Engineer: The target is a DUF1273 domain-containing protein: MNLNFERTLCFTGHRPDKLYGYNYKTEGNRLLLLKLRSIIEMYITRRGVNTFVSGMALGIDIWSAQIILALKKKYPKIKLVCAIPCDEQWKKWRPEDIEVWHRVVEKADHVYYVSEEKYTPWCMNARNKWMVDNSNYVISVWDGEKTGGTYDCVKYAVKRNRSLMNLNPETLEKNVVKSID

The starting minibinder is: NKEEDKEISKIIDTIIFTLLRIILILEDIKEELEDDEENKEENAEIIEILSIIIDILYGIVSFLMFVHDELENR

The predicted pose of the binder on its target:
């Protein structure tokens, strides 16, 4: 599968335990996701992005994918790509979260398995590298803490000179990221 | 100059935040009207007007985010 790099954007961001809970309808998550939707819409209308890549993890990844599916009603030419790290990524999730994962995959325009085998320690990192390598733009939802998978993905995006926009989930500030110290 | 750009950028982000809160309030009002079966016919026009206002507000936020992004990149 070949993506149009120049018009492709990928997401990275925290899982629900670092946000406002697993329910996207909490006040904090609603405000966060509304601002994320507005940032995505700016990329569609002002930057010509038409392809969005989600890693399909719980939290920002899946919520971003759901936002893309909802925005297809207004922007029917945009596409959702699911970059799945391994077979049965969802295996240990709650049944309702597994159902959401399958519904998103079913409605996605493309589904790419980075590894077709079961979970390995490296599959999440390989998925993140593939997404960043194929995306001109990156949106991160990251609190600035220099540890964990979101930080690792942000660091890689900076190394690859991607156009990186961060949304801080605690302050809701949107800032361009050009370097990390 | 860059110091003025940073101050303008903060003002724009504050306006964006305020508009997003207004959108949330309007969405909640719209949902309450949609759930009100007893006044369904009377609420239909109001729901349509709210939908238009919310869409306009999303457009304004999207434009302001573009301006904010441009200031951050120069």
């Amino acid at each position: 599968m070949n993506l149009n790099f120049e018009r492709t954007l990928c997401f990275t961001g925290h899982r629900p335990d670092k946000l406002y809970g697993y329910n996207y309808k909490t006040e904090g998550n609603r405000l966060l996701l509304l601002k994320l939707r507005s940032i995505i819409e700016m990329y569609i209308t002002r930057r010509g992005v038409n392809t969005f890549v989600s890693g399909m993890a719980l939290g920002i990844d899946i919520w971003s994918a759901q936002i893309i599916l909802a925005l297809k009603k207004k922007y029917p030419k945009i596409k959702l790509v699911c970059a799945i790290p391994c077979d049965e990524q969802w295996k240990k999730w709650r049944p309702e979260d597994i159902e959401v994962w399958h519904r998103v995959v079913e409605k996605a325009d493309h589904v790419y398995y980075v590894s077709e085998e079961k979970y390995t320690p490296w599959c999440m990192n390989a998925r993140n590298k593939w997404m960043v390598d194929n995306s001109n733009y990156v949106i991160s939802v990251w609190d600035g803490e220099k540890t964990g998978g979101t930080y690792d993905c942000v660091k890689y995006a900076v190394k690859r000179n991607r156009s990186l926009m961060n949304l801080n989930p605690e302050t809701l500030e949107k800032n361009v990221v050009k370097s990390i110290d | 100059n860059k110091e003025e750009d940073k101050e303008i950028s903060k003002i724009i982000d504050t306006i964006i935040f305020t508009l997003l809160r207004i959108i949330l309030i309007l969405e909640d009002i719209k949902e309450e009207l949609e759930d009100d079966e007893e006044n369904k016919e009377e609420n239909a026009e109001i729901i349509e007007i709210l939908s238009i206002i919310i869409d306009i507000l999303y457009g304004i936020v999207s434009f302001l985010m573009f301006v904010h992004d441009e200031l951050e990149n120069r």

Analyst: All structures and outcomes here are computed predictions, not measurements.

Engineer: Consider Glu34Leu + Met65Ser + Phe66Tyr + Asp69Gln in the binder. Glu34 has no stable contact, Met65 lies against the target's Lys35, Ser38, Ile39, Met42 and Lys174, Phe66 meets its Arg46 and Arg47, and Asp69 pairs with Arg47 and touches Met165. Does this raise, lower or preserve binding?

Analyst: It lowers predicted binding, and the mutant has no reliable placement on the target. Lost packing at 65 or lost charge at 69 could contribute, but the swaps can't be separated. The starting design remains the baseline.

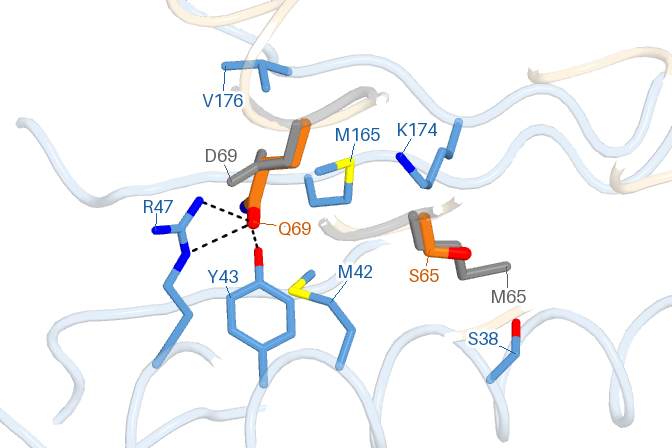
Asp69Gln and Met65Ser near the target's Ser38, Met42, Arg47 and Lys174, with old side chains gray, new ones orange and target residues blue. Throughout, dashed lines are the polar contacts of just the one model drawn; only those that persist from model to model count as bonds in the text.

Engineer: Would Asp13Asn + Ile16Leu + Asp69Ser give me a better binder? Asp13 forms a salt bridge with the target's Lys35, which Ile16 grazes, and Asp69 forms one with Arg47.

Analyst: No, a worse one is predicted, again without a convincing bound arrangement. Removing two acids that face positive residues may be responsible, though neither is changed alone.

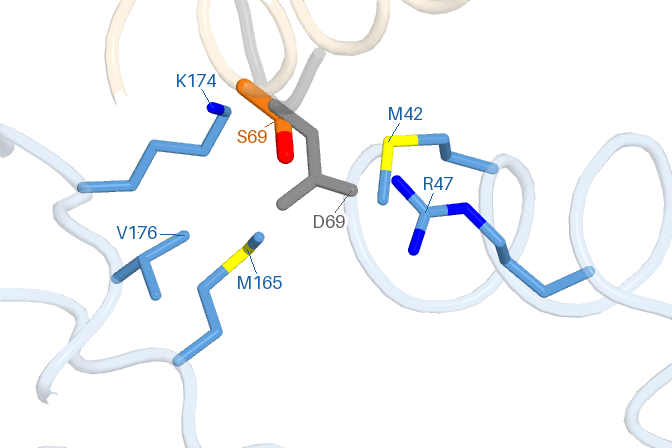
Asp69Ser beside the target's Met42, Arg47 and Met165.

Engineer: Report the expected outcome of Met65Tyr. The methionine sits among the target's Lys35, Ser38, Ile39, Met42 and Lys174.

Analyst: Binding is likely much impaired relative to the baseline, and no dependable pose emerges. A broad, rigid ring probably fits poorly where a flexible chain lay.

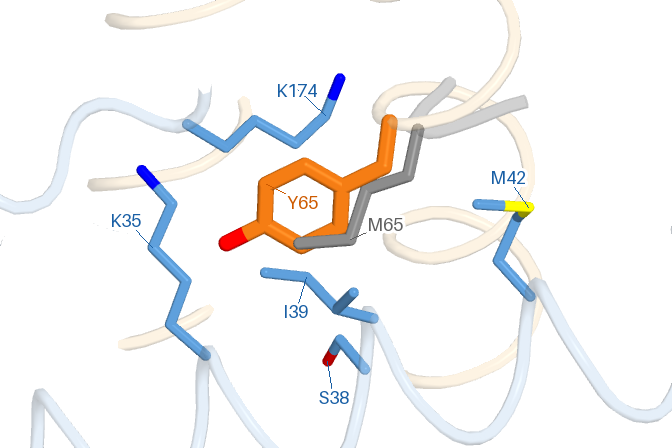
Met65Tyr among the target's Lys35, Ser38, Ile39, Met42 and Lys174.

Engineer: Explain what Met65Glu does, replacing the same methionine between those two target lysines.

Analyst: It greatly enhances predicted binding. Glutamate keeps all five neighbors, forms salt bridges with Lys35 and Lys174, and hydrogen-bonds to Ser38 and the backbone of Lys174. The binder's Ser62 also gains contact with the target's Glu41. The site seems to reward methionine's slim shape with a negative charge at the tip. This becomes the baseline.

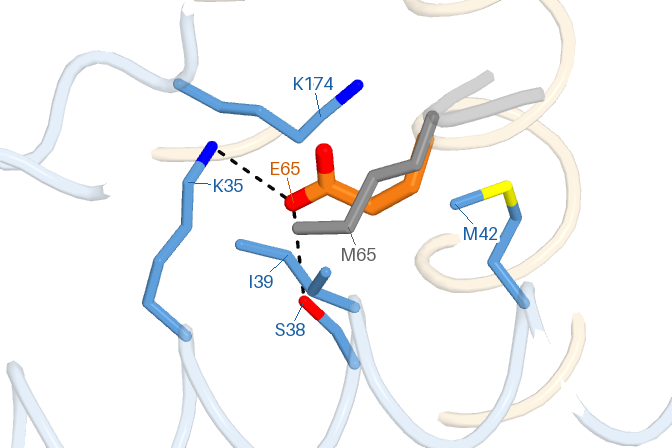
Met65Glu with the target's Lys35, Ser38 and Lys174.

Engineer: Is the binder improved by Glu27Gln? Glu27, on the first helix, only brushes the target's Arg30.

Analyst: It appears not; the prediction hardly changes. Glutamine skims Arg30 and Leu34, while the binder's Phe17 loses contact with the target's Leu31. Such a peripheral charge probably contributes little, and the baseline keeps Glu27.

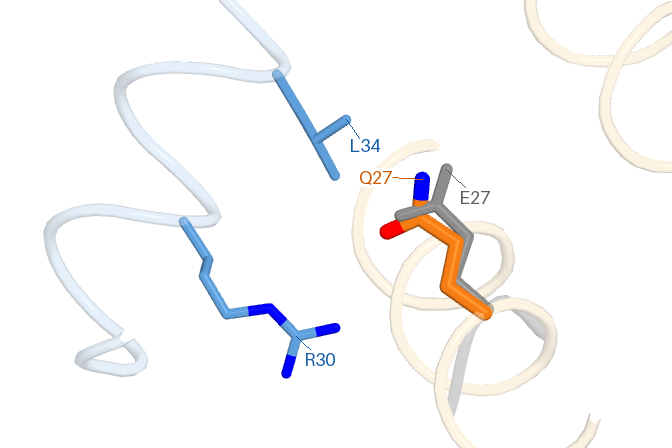
Glu27Gln near the target's Arg30 and Leu34.

Engineer: What's Asp13Glu + Glu65Pro + Asn73Leu likely to do? Asp13 now only grazes the target's Lys35 and Glu173, Glu65 bridges Lys35 and Lys174, and Asn73 lightly touches Arg47 and Val176.

Analyst: Likely diminish binding sharply, with no trustworthy pose. Proline is the main suspect, since it removes the charge and tends to disrupt a helix, but the other swaps may contribute.

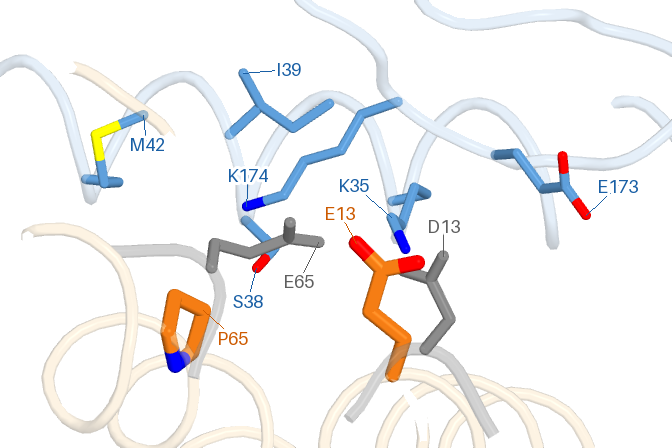
Glu65Pro and Asp13Glu near the target's Lys35, Glu173 and Lys174.

Engineer: Consider Leu20Ile + Glu27Ile + Ser62Ala. Leu20 rests on the target's Leu34 and Lys35, Glu27 brushes Arg30, and Ser62 touches Glu41 and hydrogen-bonds to the backbone of Met42. Which way does binding go?

Analyst: The prediction goes up, making this the baseline. Ile20 keeps the same partners, Ile27 skims Arg30 and Leu34, and Ala62 stays against Glu41 without the hydrogen bond. The binder's Arg21 gains packing with Leu31, and Asp55 with Lys74, while Phe17, Glu65 and Asp69 lose it with Leu31, Ile39 and Met42, respectively. These exchanges don't clearly explain the gain. Alanine's preference for helices may help, but no swap is isolated.

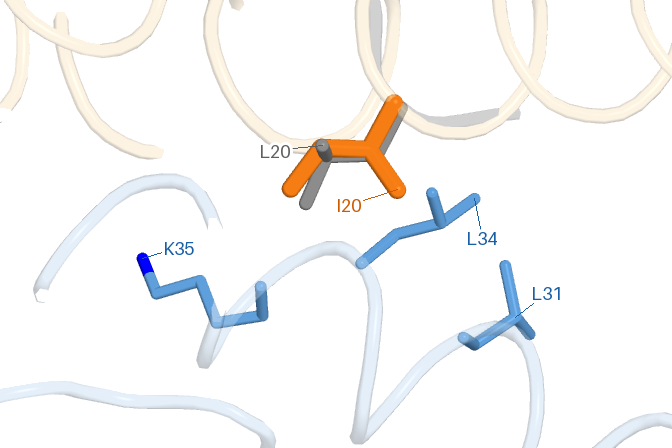
Leu20Ile beside the target's Leu31, Leu34 and Lys35.

Engineer: Would Ile20Tyr + Ile23Glu + Phe66Gln + His68Trp give me a better binder? Both isoleucines cover the target's Leu34, with Ile20 also meeting Lys35. Phe66 lies against Met42, Arg46 and Arg47, and His68 hydrogen-bonds to Lys174.

Analyst: No, a far worse one is expected, and its position on the target is uncertain. A charge beside nonpolar Leu34, two bulkier side chains and the lost ring at 66 are all plausible causes.

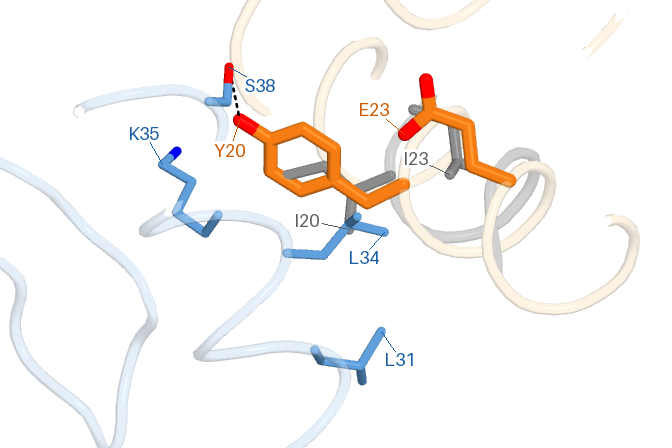
Ile20Tyr and Ile23Glu near the target's Leu31, Leu34, Lys35 and Ser38.

Engineer: Report the expected outcome of Phe17Asn + Glu65Ala + Phe66Tyr + His68Gln. Phe17 touches the target's Leu172, Glu65 holds both lysines, Phe66 covers Met42, Arg46 and Arg47, and His68 bonds to Lys174.

Analyst: Binding is likely severely impaired, and no credible complex results. Alanine cannot make Glu65's salt bridges or side-chain hydrogen bonds, and asparagine is a poor partner for Leu172. Either could matter.

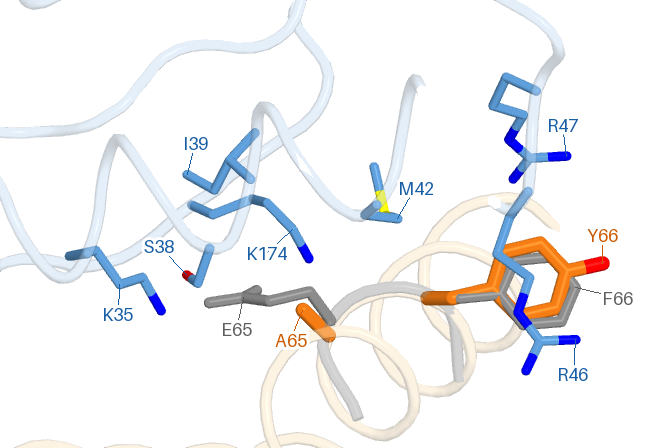
Glu65Ala and Phe66Tyr, laid onto the earlier design's pose, near the target's Lys35, Arg46, Arg47 and Lys174.

Engineer: Explain what Asp55Glu + Glu65Leu + Phe66Leu + Asn73Phe does. Asp55 pairs with the target's Lys74, Glu65 with Lys35 and Lys174, Phe66 spans Met42, Arg46 and Arg47, and Asn73 grazes Val176.

Analyst: It strongly impairs predicted binding. Leu65 touches Ser38, Ile39 and Lys174 but makes no polar bonds, and Leu66 misses Arg47. Glu55 keeps Lys74 but nears the like-charged Glu41, while Phe73 meets Val176 and Lys178. The binder's Ala62, Phe63 and Glu70 also lose their contacts with Glu41, Arg46 and Arg47, respectively. The new nonpolar contacts apparently can't make up for these losses.

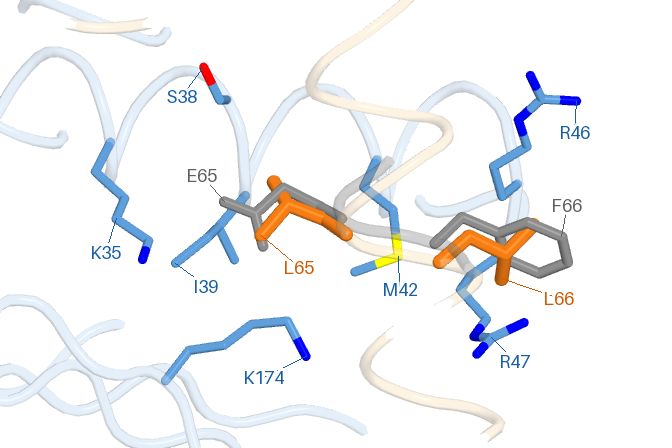
Glu65Leu and Phe66Leu among the target's Lys35, Ser38, Met42, Arg46, Arg47 and Lys174.

Engineer: Is the binder improved by Phe66Tyr alone? The existing ring rests on the target's Met42, Arg46 and Arg47.

Analyst: It appears not; modelled binding is about the same, so the baseline stands. Tyrosine keeps all three contacts, suggesting that its hydroxyl is tolerated and that this swap by itself doesn't explain the earlier losses.

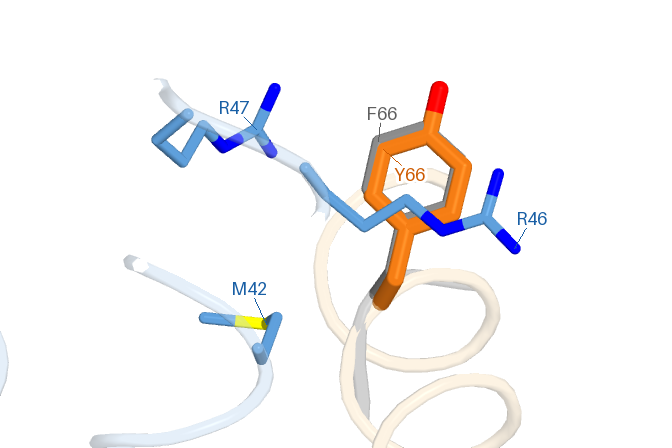
Phe66Tyr against the target's Met42, Arg46 and Arg47.

Engineer: What's Arg21Tyr + Tyr58Arg + Glu65Trp likely to do? Arg21 leans on the target's Leu31, Tyr58 on Leu34 and Arg37, and Glu65 sits between Lys35 and Lys174.

Analyst: Likely weaken binding greatly, leaving no well-defined pose. Tryptophan brings bulk and no charge to a site where tyrosine already fares badly, and Arg58 might repel the target's Arg37. Their separate effects are unknown.

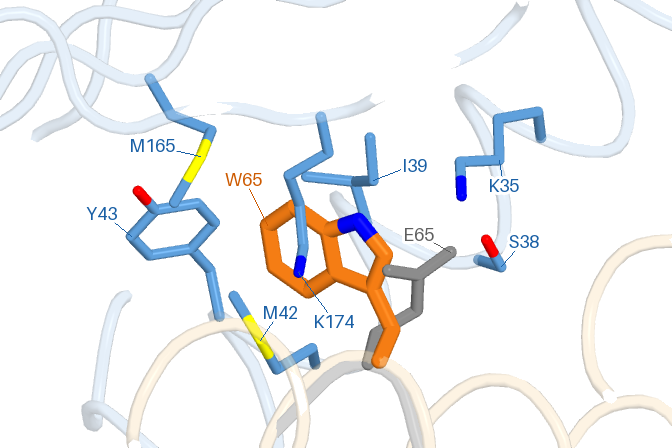
Glu65Trp, laid onto the earlier design's pose, among the target's Lys35, Ser38, Met42 and Lys174.

Engineer: Consider Asp28Met + Asp55Glu + Tyr58Phe + Phe66Tyr. Asp28 pairs with the target's Arg30 and Asp55 with Lys74. Tyr58 covers Leu34 and Arg37, and Phe66 covers Met42, Arg46 and Arg47. Does binding rise, fall or hold?

Analyst: It is predicted to rise, and all four swaps enter the baseline. Met28 only grazes Arg30, which now pairs with the binder's Glu31. Glu55 reaches both Arg37 and Lys74, though it lies near the target's Glu41, and both rings keep their partners. The extra salt bridge or a less polar ring beside Leu34 might help, but the credit can't be assigned.

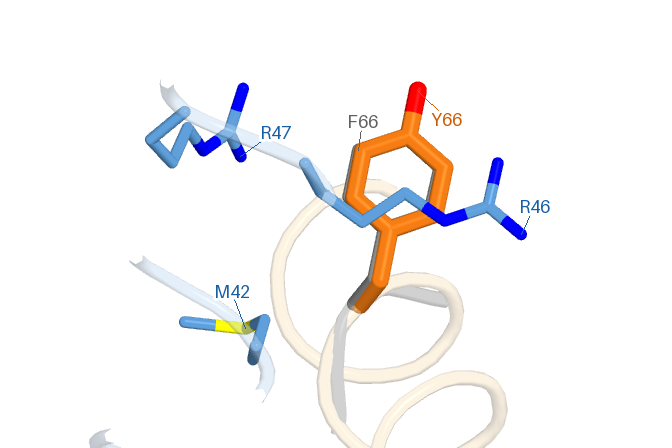
Phe66Tyr beside the target's Met42, Arg46 and Arg47.

Engineer: Would Glu55Asp give me a better binder? Glu55 bridges the target's Arg37 and Lys74, close to Glu41.

Analyst: No, an equivalent one is predicted, so Glu55 stays. Aspartate keeps only Lys74 but no longer crowds Glu41, and those changes may cancel. This suggests that the Arg37 salt bridge isn't the main source of the previous gain.

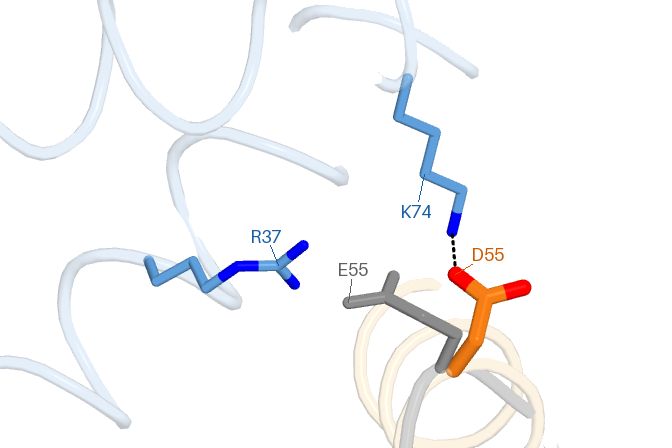
Glu55Asp with the target's Arg37 and Lys74.

Engineer: Report the expected outcome of Phe17Leu. Phe17 sits against the target's Leu172.

Analyst: Likely comparable to the baseline, which keeps Phe17. Leucine still meets Leu172, and the binder's Asp69 regains contact with Met42. A nonpolar side chain seems sufficient here, with or without a ring.

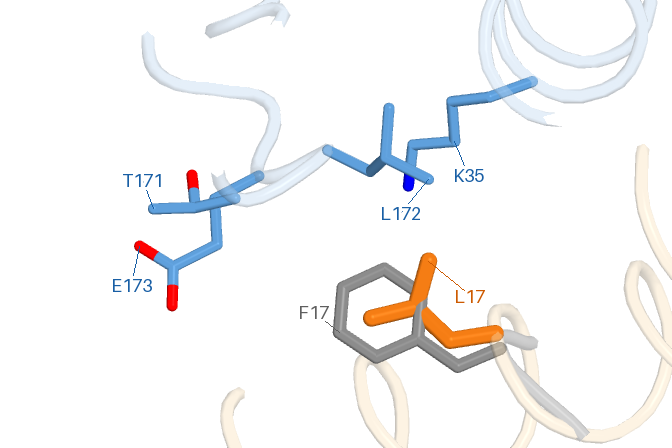
Phe17Leu near the target's Lys35, Thr171, Leu172 and Glu173.

Engineer: Explain what Asp69Tyr does. Asp69 forms a salt bridge with the target's Arg47.

Analyst: It leaves predicted binding essentially unchanged, and Asp69 stays. Tyrosine lies against Arg47, Met165 and Val176, so packing may compensate for the lost charge. The earlier glutamine and serine would offer less surface, though both come with other swaps.

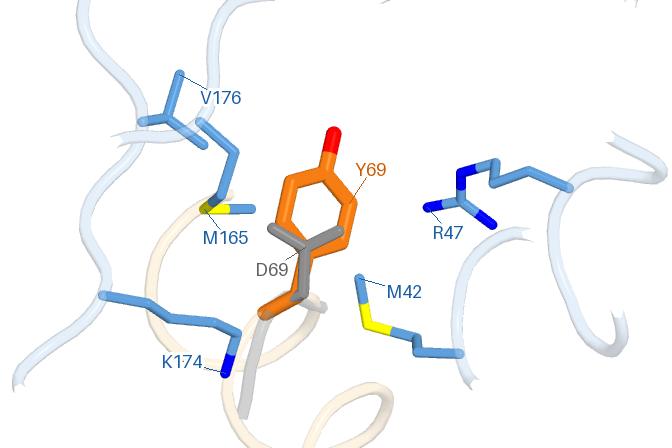
Asp69Tyr near the target's Arg47, Met165 and Val176.

Engineer: Is the binder improved by Gly59Ala? Gly59, on the second helix, just brushes the target's Lys74.

Analyst: It appears not; the prediction stays about level. Alanine makes no lasting target contact, although the binder's Asp69 picks up Met42. The position probably contributes little to the interface, and the baseline keeps glycine.

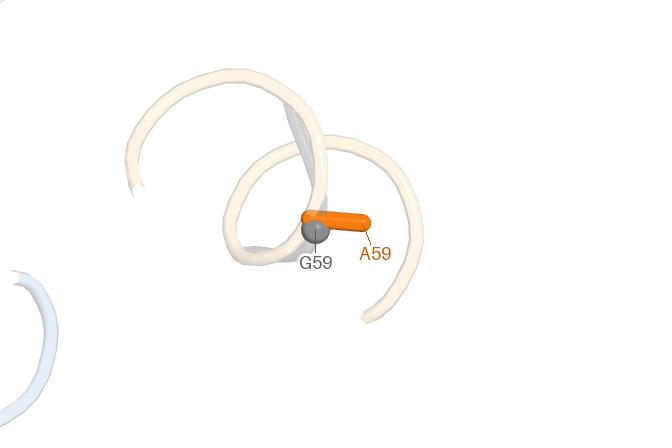
Gly59Ala, with no target residue close enough to be drawn.

Engineer: Which design is best overall?

Analyst: The one carrying Leu20Ile + Glu27Ile + Asp28Met + Asp55Glu + Tyr58Phe + Ser62Ala + Met65Glu + Phe66Tyr. It is predicted to bind far better than the start, with a confidently modelled interface.

Its sequence is: NKEEDKEISKIIDTIIFTLIRIILILIMIKEELEDDEENKEENAEIIEILSIIIEILFGIVAFLEYVHDELENR

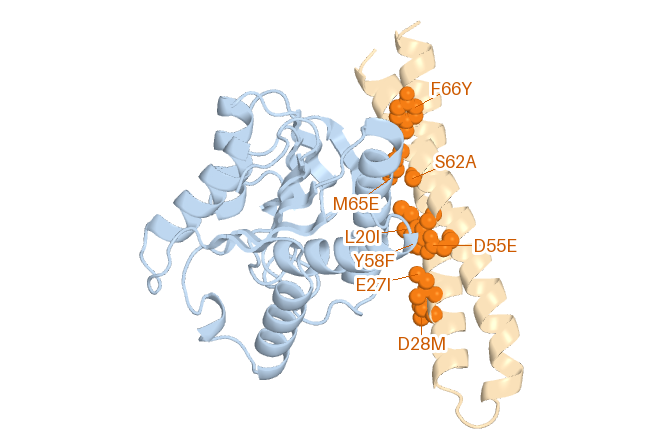
The whole final complex, with the target pale blue, the binder pale orange and side chains that differ from the start as orange spheres.

Engineer: What does this target want from a binder?

Analyst: Above all, the predictions favor glutamate at binder position 65, joining the target's Lys35, Lys174 and Ser38. Tyrosine there is strongly disfavored, and mutants carrying serine, proline, alanine, leucine or tryptophan all fare worse, though alongside other swaps.

They also favor nonpolar cover for the target's Leu34, supplied by Ile20, Ile23, Leu24 and Phe58, and either phenylalanine or leucine at 17 against Leu172. Position 66 takes phenylalanine or tyrosine across Met42, Arg46 and Arg47. Around these, the binder's acids meet positive target residues: Asp13 with Lys35, Glu31 with Arg30, either acid at 55 with Lys74, and Asp69 and Glu70 with Arg47. Position 69 also accepts tyrosine, and the peripheral positions 27 and 59 tolerate modest changes.

The predictions argue most clearly against replacing Glu65 with a bulky or uncharged residue. More tentatively, since the evidence comes from combined swaps, they disfavor placing charges against Leu34 or giving up the ring at 66.